Designing a minibinder against a bacterial dinitrogenase iron-molybdenum cofactor protein

A proline set between two glycines marks the site on this target, a bacterial dinitrogenase iron-molybdenum cofactor protein. It lies in a loop leading into a short helix, near a second helix bearing phenylalanines and an arginine. The binder has 67 residues and three helices.

Target sequence: MKAAIATEGSRVAQHFGRCPHFTIVEIEGGSVISQERVVNPRAGPGSLPQFLKSQGIGLIICGGMGERAQVFFKQMGIDIILGVTGTIDEVVDNLTAGKLSGGKSLCPKGGGETVEPCDGKEER

Starting binder sequence: SNIDIAKLDEKELIRLMLEDYDAFMELYREFARDNGLDDEDVDDEFFFENFDEFMDWIEEKKKKAKG

This is the structural model for those sequences.
Amino acid sequence: MKAAIATEGSRVAQHFGRCPHFTIVEIEGGSVISQERVVNPRAGPGSLPQFLKSQGIGLIICGGMGERAQVFFKQMGIDIILGVTGTIDEVVDNLTAGKLSGGKSLCPKGGGETVEPCDGKEER
Amino acid sequence: SNIDIAKLDEKELIRLMLEDYDAFMELYREFARDNGLDDEDVDDEFFFENFDEFMDWIEEKKKKAKG
Repeated sequence: MKAAIATEGSRVAQHFGRCPHFTIVEIEGGSVISQERVVNPRAGPGSLPQFLKSQGIGLIICGGMGERAQVFFKQMGIDIILGVTGTIDEVVDNLTAGKLSGGKSLCPKGGGETVEPCDGKEER
Repeated sequence: SNIDIAKLDEKELIRLMLEDYDAFMELYREFARDNGLDDEDVDDEFFFENFDEFMDWIEEKKKKAKG
């Protein structure tokens, strides 16, 4: 299974689409098979979905993602874990241990404007 | 590449984007031009944020192609 972790420096990036890097992690049997940091291609509209599909990504991990992007990736068969913070090393450890869980999206819509909850399903 | 706009729904658009990115970009550049945007102004975040507008624009193109 391959996961793409939105990456800024050594930490999980707050916003999936405008992060400078991704950390691509392949995990088999609870072990990291490979881990590679790659530049976000930013090659134009639709380039992220194409890139992630070409890499065989089945899971996206990030701080936040807009609702439309979430629907888009789910239609492509890509699972998403939102609300993730911490260092890349911590996230990878938690992912391999089966301890990584999601929460509310931490990104503002529109990539760095105002912060608003990208709440996927919270109701009273 | 030849795009059959009449059959272009959300599912076909995603397939086009994944399988023929040049054709997808040619279509998206038309949308951008119709909205007064340069290639520099459109990225993935713009694409996600304006996806509904893009689909509406496609529906208008469908009407013209059928009319």

No experiment stands behind what follows, and structures and outcomes alike are computed predictions. Each candidate makes replacements in the baseline, the best binder so far, and is compared with it.

1. Is Leu18Tyr + Val42Phe expected to keep, gain or lose binding? It is predicted to lose binding. In the baseline, Leu18 on the binder's first helix rests against the target's Gln50, Lys53 and Met76, while Val42, in a loop, touches the target's Pro45. The candidate yields no reliable model of the complex. Both new side chains are bulky rings, so crowding is plausible, but either could be responsible.

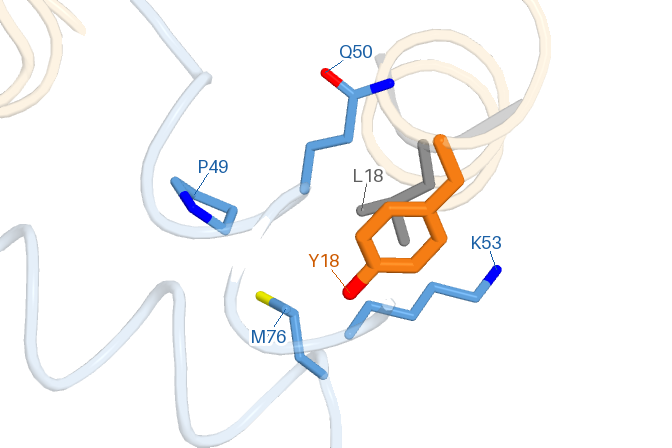
Leu18Tyr beside the target's Pro49, Gln50, Lys53 and Met76, with the old side chain gray, the new one orange and target residues blue. In every panel, a dashed line is a polar contact in that particular model; the text counts only contacts that most of the models share.

2. Could Phe47His + Met55Tyr strengthen binding? No, the prediction is weaker binding. Both positions are on the binder's third helix, where Phe47 covers the target's Pro45, Gly46 and Phe72 and Met55 has no lasting contact. Again the complex cannot be modelled with confidence. A smaller, polar histidine may suit that nonpolar patch poorly, though this pair alone cannot separate the two replacements.

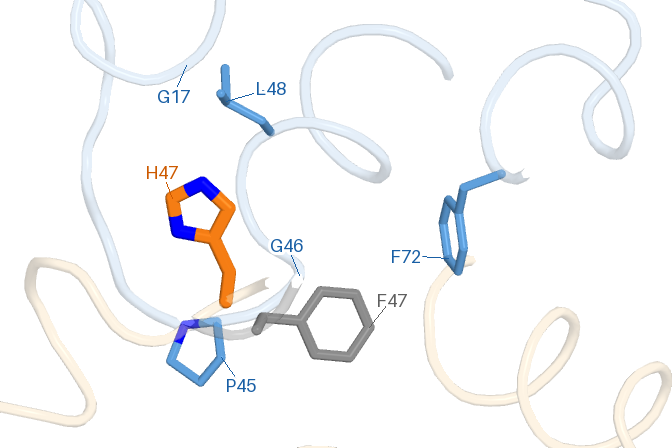
Phe47His near the target's Pro45, Gly46 and Phe72.

3. Is Glu10Ala + Phe48Met a predicted improvement or a regression? Neither, as it performs on par. Alanine gives up the hydrogen bond from the binder's Glu10 to the target's Gln75, which suggests that this bond is dispensable. Met48 still reaches the target's Pro49, Ala69 and Phe73 but loses Phe72. A flexible hydrophobic chain seems a passable substitute for the ring, and new contacts, including a salt bridge from the binder's Glu45 to the target's Arg18, may compensate. The baseline stays.

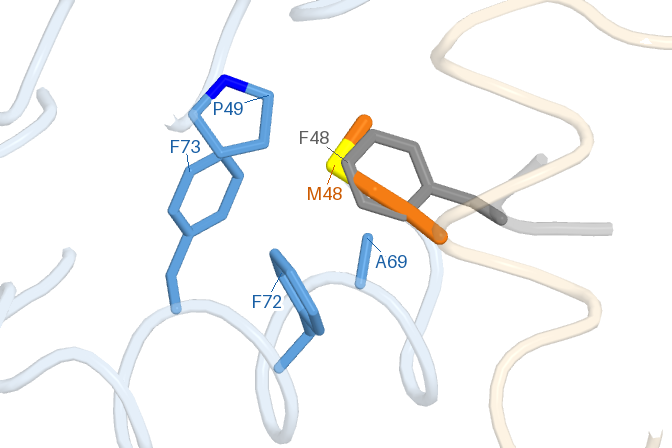
Phe48Met among the target's Pro49, Ala69, Phe72 and Phe73.

4. How does Met17Ser + Glu45Ala fare against the baseline? It fares worse in the prediction. The binder's Met17 lies across the target's Gly46, Pro49 and Phe72, and its Glu45 touches the target's Arg18 and hydrogen-bonds to the backbone of Gly17. No dependable binding arrangement emerges for the candidate. Shortening both side chains probably removes hydrophobic cover and a polar anchor at once.

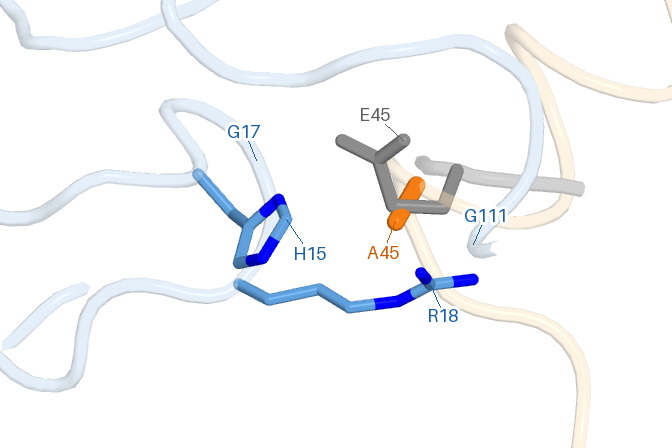
Glu45Ala near the target's His15, Gly17 and Arg18.

5. Is predicted binding up, down or flat after Asp4Asn + Phe51Tyr? Flat. Binder position 4 sits in a loop and makes no persistent target contact as either residue. Tyr51, on the third helix, leans on the target's Phe72 just as the phenylalanine does, so there appears to be room for the added hydroxyl. Neither replacement is kept from this candidate.

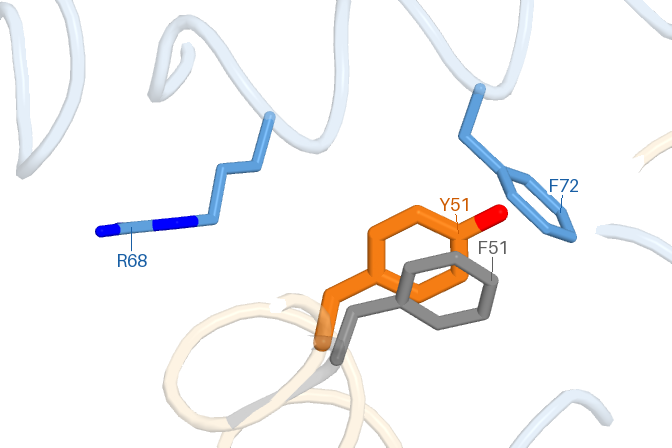
Phe51Tyr beside the target's Arg68 and Phe72.

6. Should we expect Tyr28Phe + Phe46Asp to keep, gain or lose binding? It is expected to keep it. On the binder's second helix, Phe28 preserves the contact with the target's Pro45, so the ring probably matters more than the hydroxyl. Asp46 turns a position without stable contact into a salt bridge with the target's Arg18. That brings no net gain, perhaps because exposed charges are already well served by water, and the baseline stands.

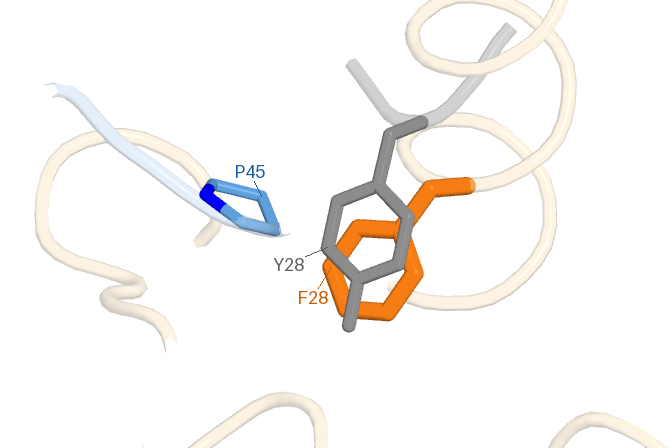
Tyr28Phe against the target's Pro45.

7. Could Phe48Trp + Met55Tyr boost binding? Yes, it is predicted to do so. Trp48 retains the phenylalanine's contacts with the target's Pro49, Ala69, Phe72 and Phe73, and extends to Phe16 and Leu48. The larger indole ring appears to fill this hydrophobic pocket more completely. Tyr55 also comes to rest on the target's Arg68, whose long, flat-ended side chain suits an aromatic neighbor. The credit cannot be divided, but Tyr55 is evidently acceptable here, which shifts suspicion in candidate 2 toward His47. Both replacements enter the baseline.

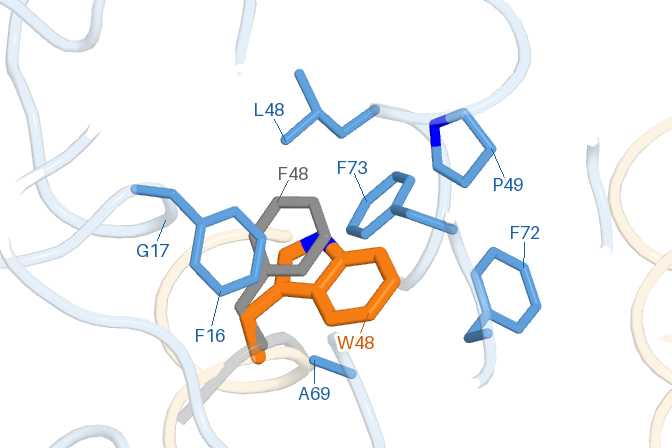
Phe48Trp among the target's Phe16, Leu48, Pro49, Ala69, Phe72 and Phe73.

8. Does Asp44Leu + Asp56Gly count as an improvement or a regression? A regression, by the prediction. Asp44, at the start of the binder's third helix, hydrogen-bonds to the backbone of the target's Gly46, Ser47 and Leu48. Backbone NH groups at the beginning of a helix are natural partners for a carboxylate. Leucine cannot make these bonds and merely touches the target's Gly44 and Pro45. Gly56 meanwhile gives up a salt bridge to the target's Arg68 and may loosen its own helix, so both replacements could cost something.

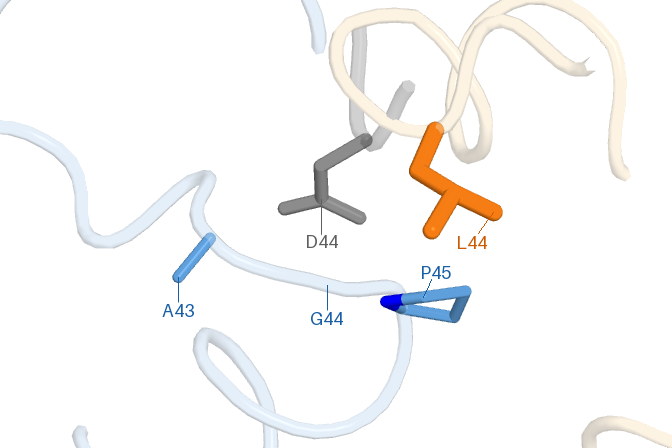
Asp44Leu beside the target's Ala43, Gly44 and Pro45.

9. How does Glu10Asn + Phe24Met compare with the baseline? It is predicted to fare about equally. Asn10 keeps the hydrogen bond to the target's Gln75, so that interaction needs no charge. On the binder's second helix, Phe24 lies against the target's Gly46, whereas Met24 only grazes Pro45 and Gly46. The lighter contact appears tolerable, and the baseline is unchanged.

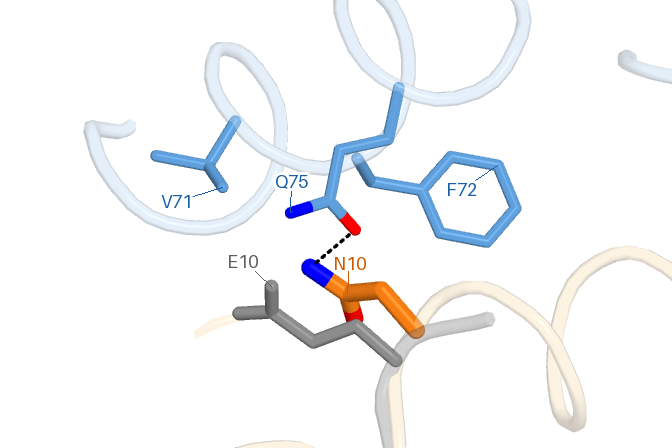
Glu10Asn near the target's Val71, Phe72 and Gln75.

10. Up, down or flat: where does computed binding go after Asp43Glu + Tyr55Phe? Down. Binder loop position 43 only brushes the target before and after, and Phe55 still lies on the target's Arg68. Elsewhere, the binder's Tyr21 stops resting on the target's Pro45, and its Leu18 loses a backbone hydrogen bond with the target's Gln50. The contacts of the replaced residues themselves do not explain the decline.

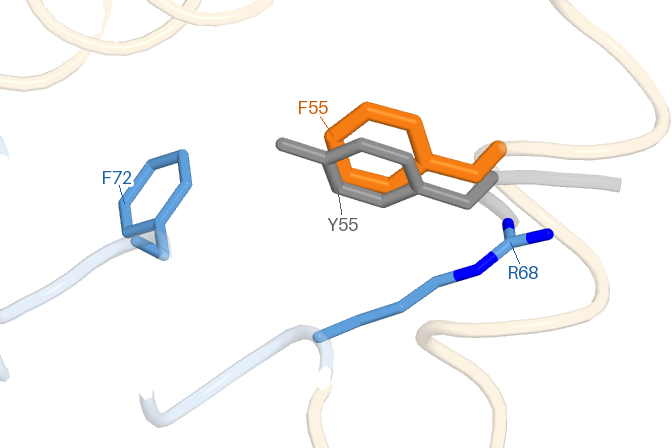
Tyr55Phe beside the target's Arg68 and Phe72.

11. Is Phe24Ile + Asp44Tyr predicted to keep, gain or lose binding? It is expected to lose binding. Ile24 leaves the target's Gly46 and scarcely reaches Pro45. Tyr44 finds a hydrogen bond to the backbone of the target's Arg42 but abandons those to Gly46, Ser47 and Leu48. As in candidate 8, the binder's Tyr21 also loses its bond to the backbone of the target's Pro45. The repeated pattern suggests that Asp44 holds this whole region in register, although Ile24 may share the blame.

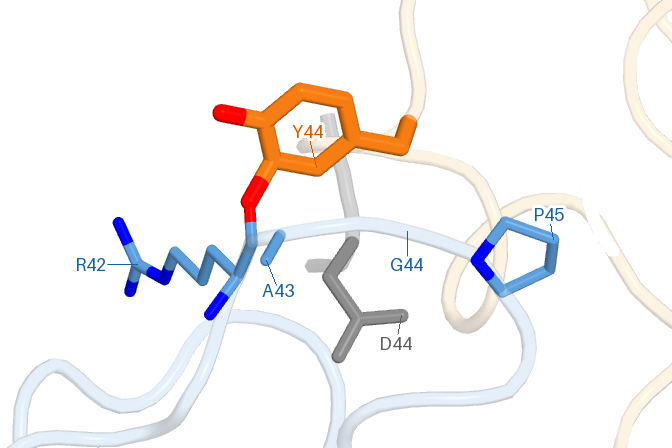
Asp44Tyr beside the target's Arg42, Ala43, Gly44 and Pro45.

12. Might Ile14Phe + Asp44Leu tighten binding? No, it is predicted to reduce binding sharply. The binder's Ile14 fits against the target's Phe72, Gln75 and Met76, and Asp44 supplies the backbone bonds just described. With both replaced, no trustworthy complex is found. Leu44 still allows a modelled complex in candidate 8, so the larger Phe14 may add crowding to the loss of the anchor.

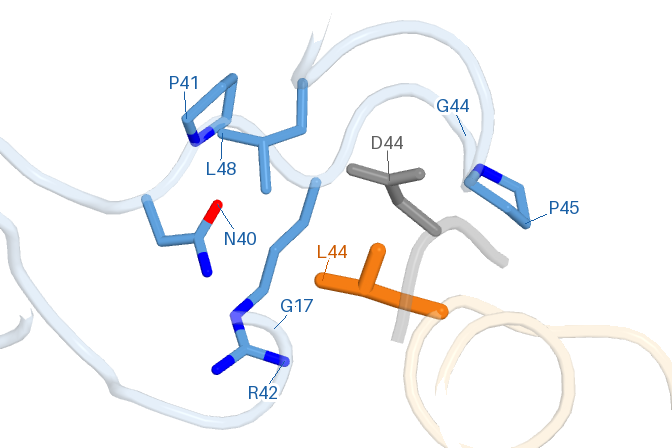
Asp44Leu near the target's Arg42, Gly44, Pro45 and Leu48.

13. For binding, is Val42Met + Phe51Tyr an improvement or a regression? A predicted improvement. Met42 stays on the target's Pro45, and Tyr51 keeps the contacts that Phe51 now has with the target's Arg68, Ala69 and Phe72. The binder's Asp52 also gains contact with that arginine. Since Tyr51 comes with no gain in candidate 5, the longer, flexible methionine may be the one helping, but the baseline has changed since then and the contacts do not settle it. Both replacements are carried forward.

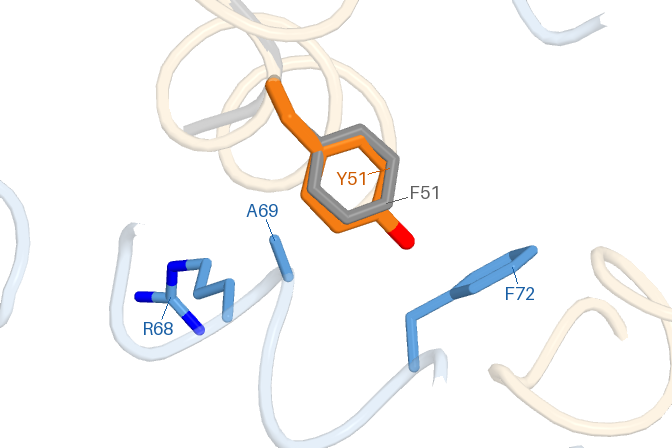
Phe51Tyr against the target's Arg68, Ala69 and Phe72.

14. How does the binder fare with Leu13Pro + Ile14Asn? Far worse, according to the prediction. Leu13 makes only glancing contact with the target's Phe72, and Pro13 loses even that. Proline also lacks the backbone NH that a helix relies on, so it may distort the binder's first helix. Asn14 still touches the target's Phe72 and hydrogen-bonds to Gln75, but it loses Met76 and puts a polar group on a largely hydrophobic surface.

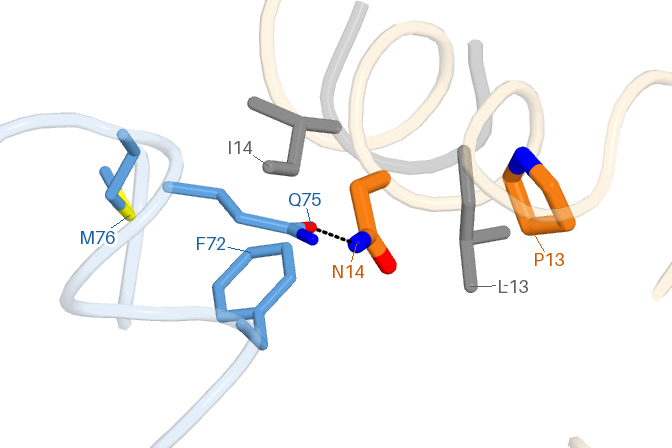
Leu13Pro + Ile14Asn facing the target's Phe72, Gln75 and Met76.

15. After Leu13Lys + Asp52Leu, is predicted binding up, down or flat? Down, and by a lot. The binder's Asp52 sits against the target's Arg68, and leucine removes a negative charge from beside that positive one. Lys13 adds a charge where leucine skims the target's Phe72. With no credible model of the complex, the cause is uncertain. Both candidates that alter Leu13 suffer badly, so it may support the binder's own fold.

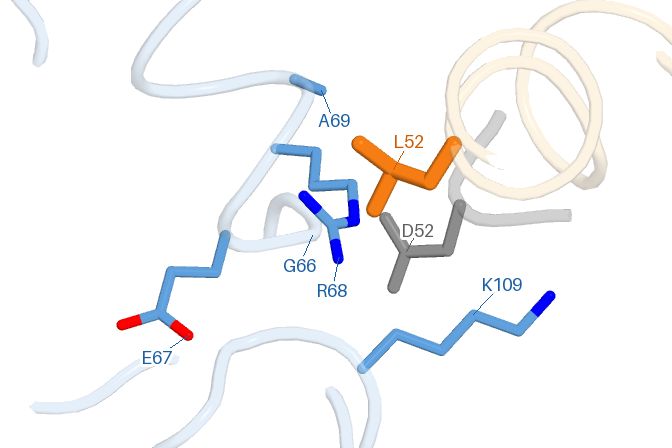
Asp52Leu near the target's Arg68, Ala69 and Lys109.

16. Would Asp43Thr + Lys66Arg keep, gain or lose binding? It is expected to gain binding. Thr43, like the aspartate, makes only faint contact with the target's Gly44 and Pro45. Position 66, at the end of the binder's third helix, has no regular target contact as either residue. The contacts offer no clear explanation, though threonine might shape the loop just ahead of the binder's Asp44 more favorably. The pair joins the baseline.

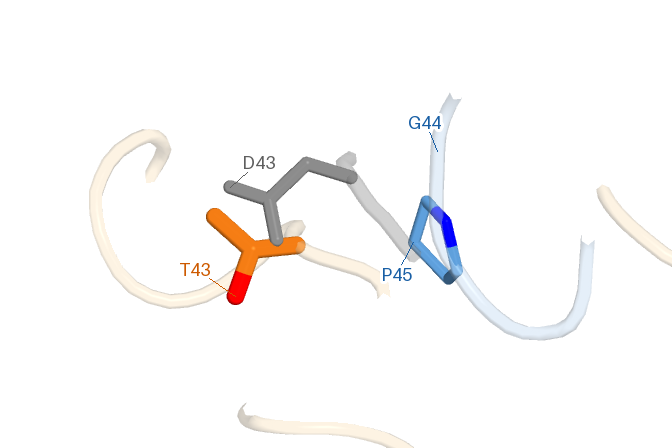
Asp43Thr beside the target's Gly44 and Pro45.

17. Could Phe24Tyr + Tyr55Glu increase binding? No, it is predicted to weaken binding greatly. Tyr24 trades contact with the target's Gly46 for contact with Pro45 and a hydrogen bond to its backbone, while the binder's Tyr21 no longer rests on that proline. Glu55 still touches the target's Arg68 but forms no salt bridge, despite the opposite charge. The new hydroxyl may disturb the rings around the proline, or the arginine may be better served by an aromatic partner.

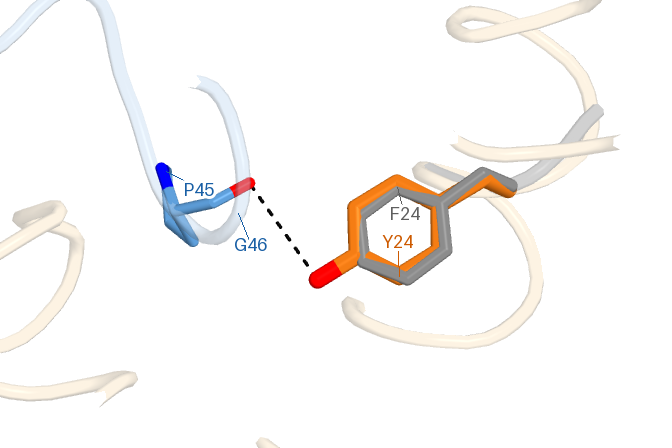
Phe24Tyr beside the target's Pro45 and Gly46.

The best design overall is candidate 16, which carries Val42Met + Asp43Thr + Phe48Trp + Phe51Tyr + Met55Tyr + Lys66Arg. It is predicted to bind far better than the starting binder, and its interface is modelled with confidence.

Final binder sequence: SNIDIAKLDEKELIRLMLEDYDAFMELYREFARDNGLDDEDMTDEFFWENYDEFYDWIEEKKKKARG

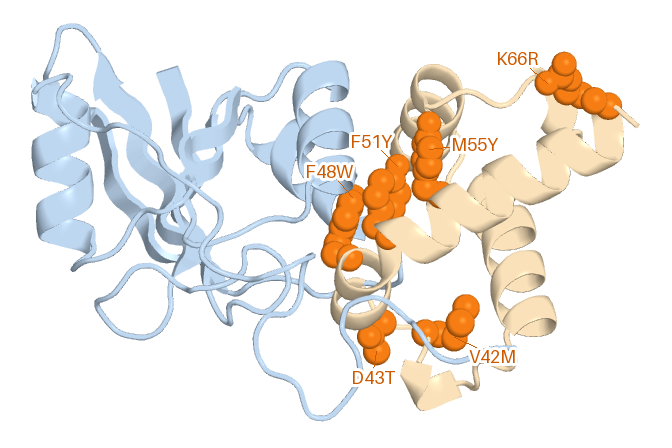
The whole final complex, with the target pale blue, the binder pale orange and side chains that differ from the start as orange spheres.

The predictions favor a binder that combines hydrophobic cover with a precise polar anchor. They favor tryptophan at binder position 48, in the pocket lined by the target's Phe16, Pro49, Ala69, Phe72 and Phe73, and aspartate at binder position 44, facing the backbone of the target's Gly46, Ser47 and Leu48. Around the target's Pro45 and Gly46, they favor rings and nonpolar chains, supplied by the binder's Tyr21, Phe24, Met25, Tyr28, Met42 and Phe47. The binder's Ile14, Met17 and Leu18 extend that cover over the target's Pro49, Phe72 and Met76. Beside the target's Arg68, the favored arrangement is tyrosine at binder positions 51 and 55 with aspartate at 52 and 56. Binder position 10 is forgiving, while threonine at 43 and arginine at 66 arrive together and help for reasons that remain unclear.

Because every candidate pairs two replacements, advice about any single position is an inference. With that limit, the predictions argue against replacing the binder's Asp44 or Leu13, putting polar residues or extra bulk in place of its first-helix hydrophobic contacts, making position 47 polar, and removing the acidic or aromatic partners of the target's Arg68.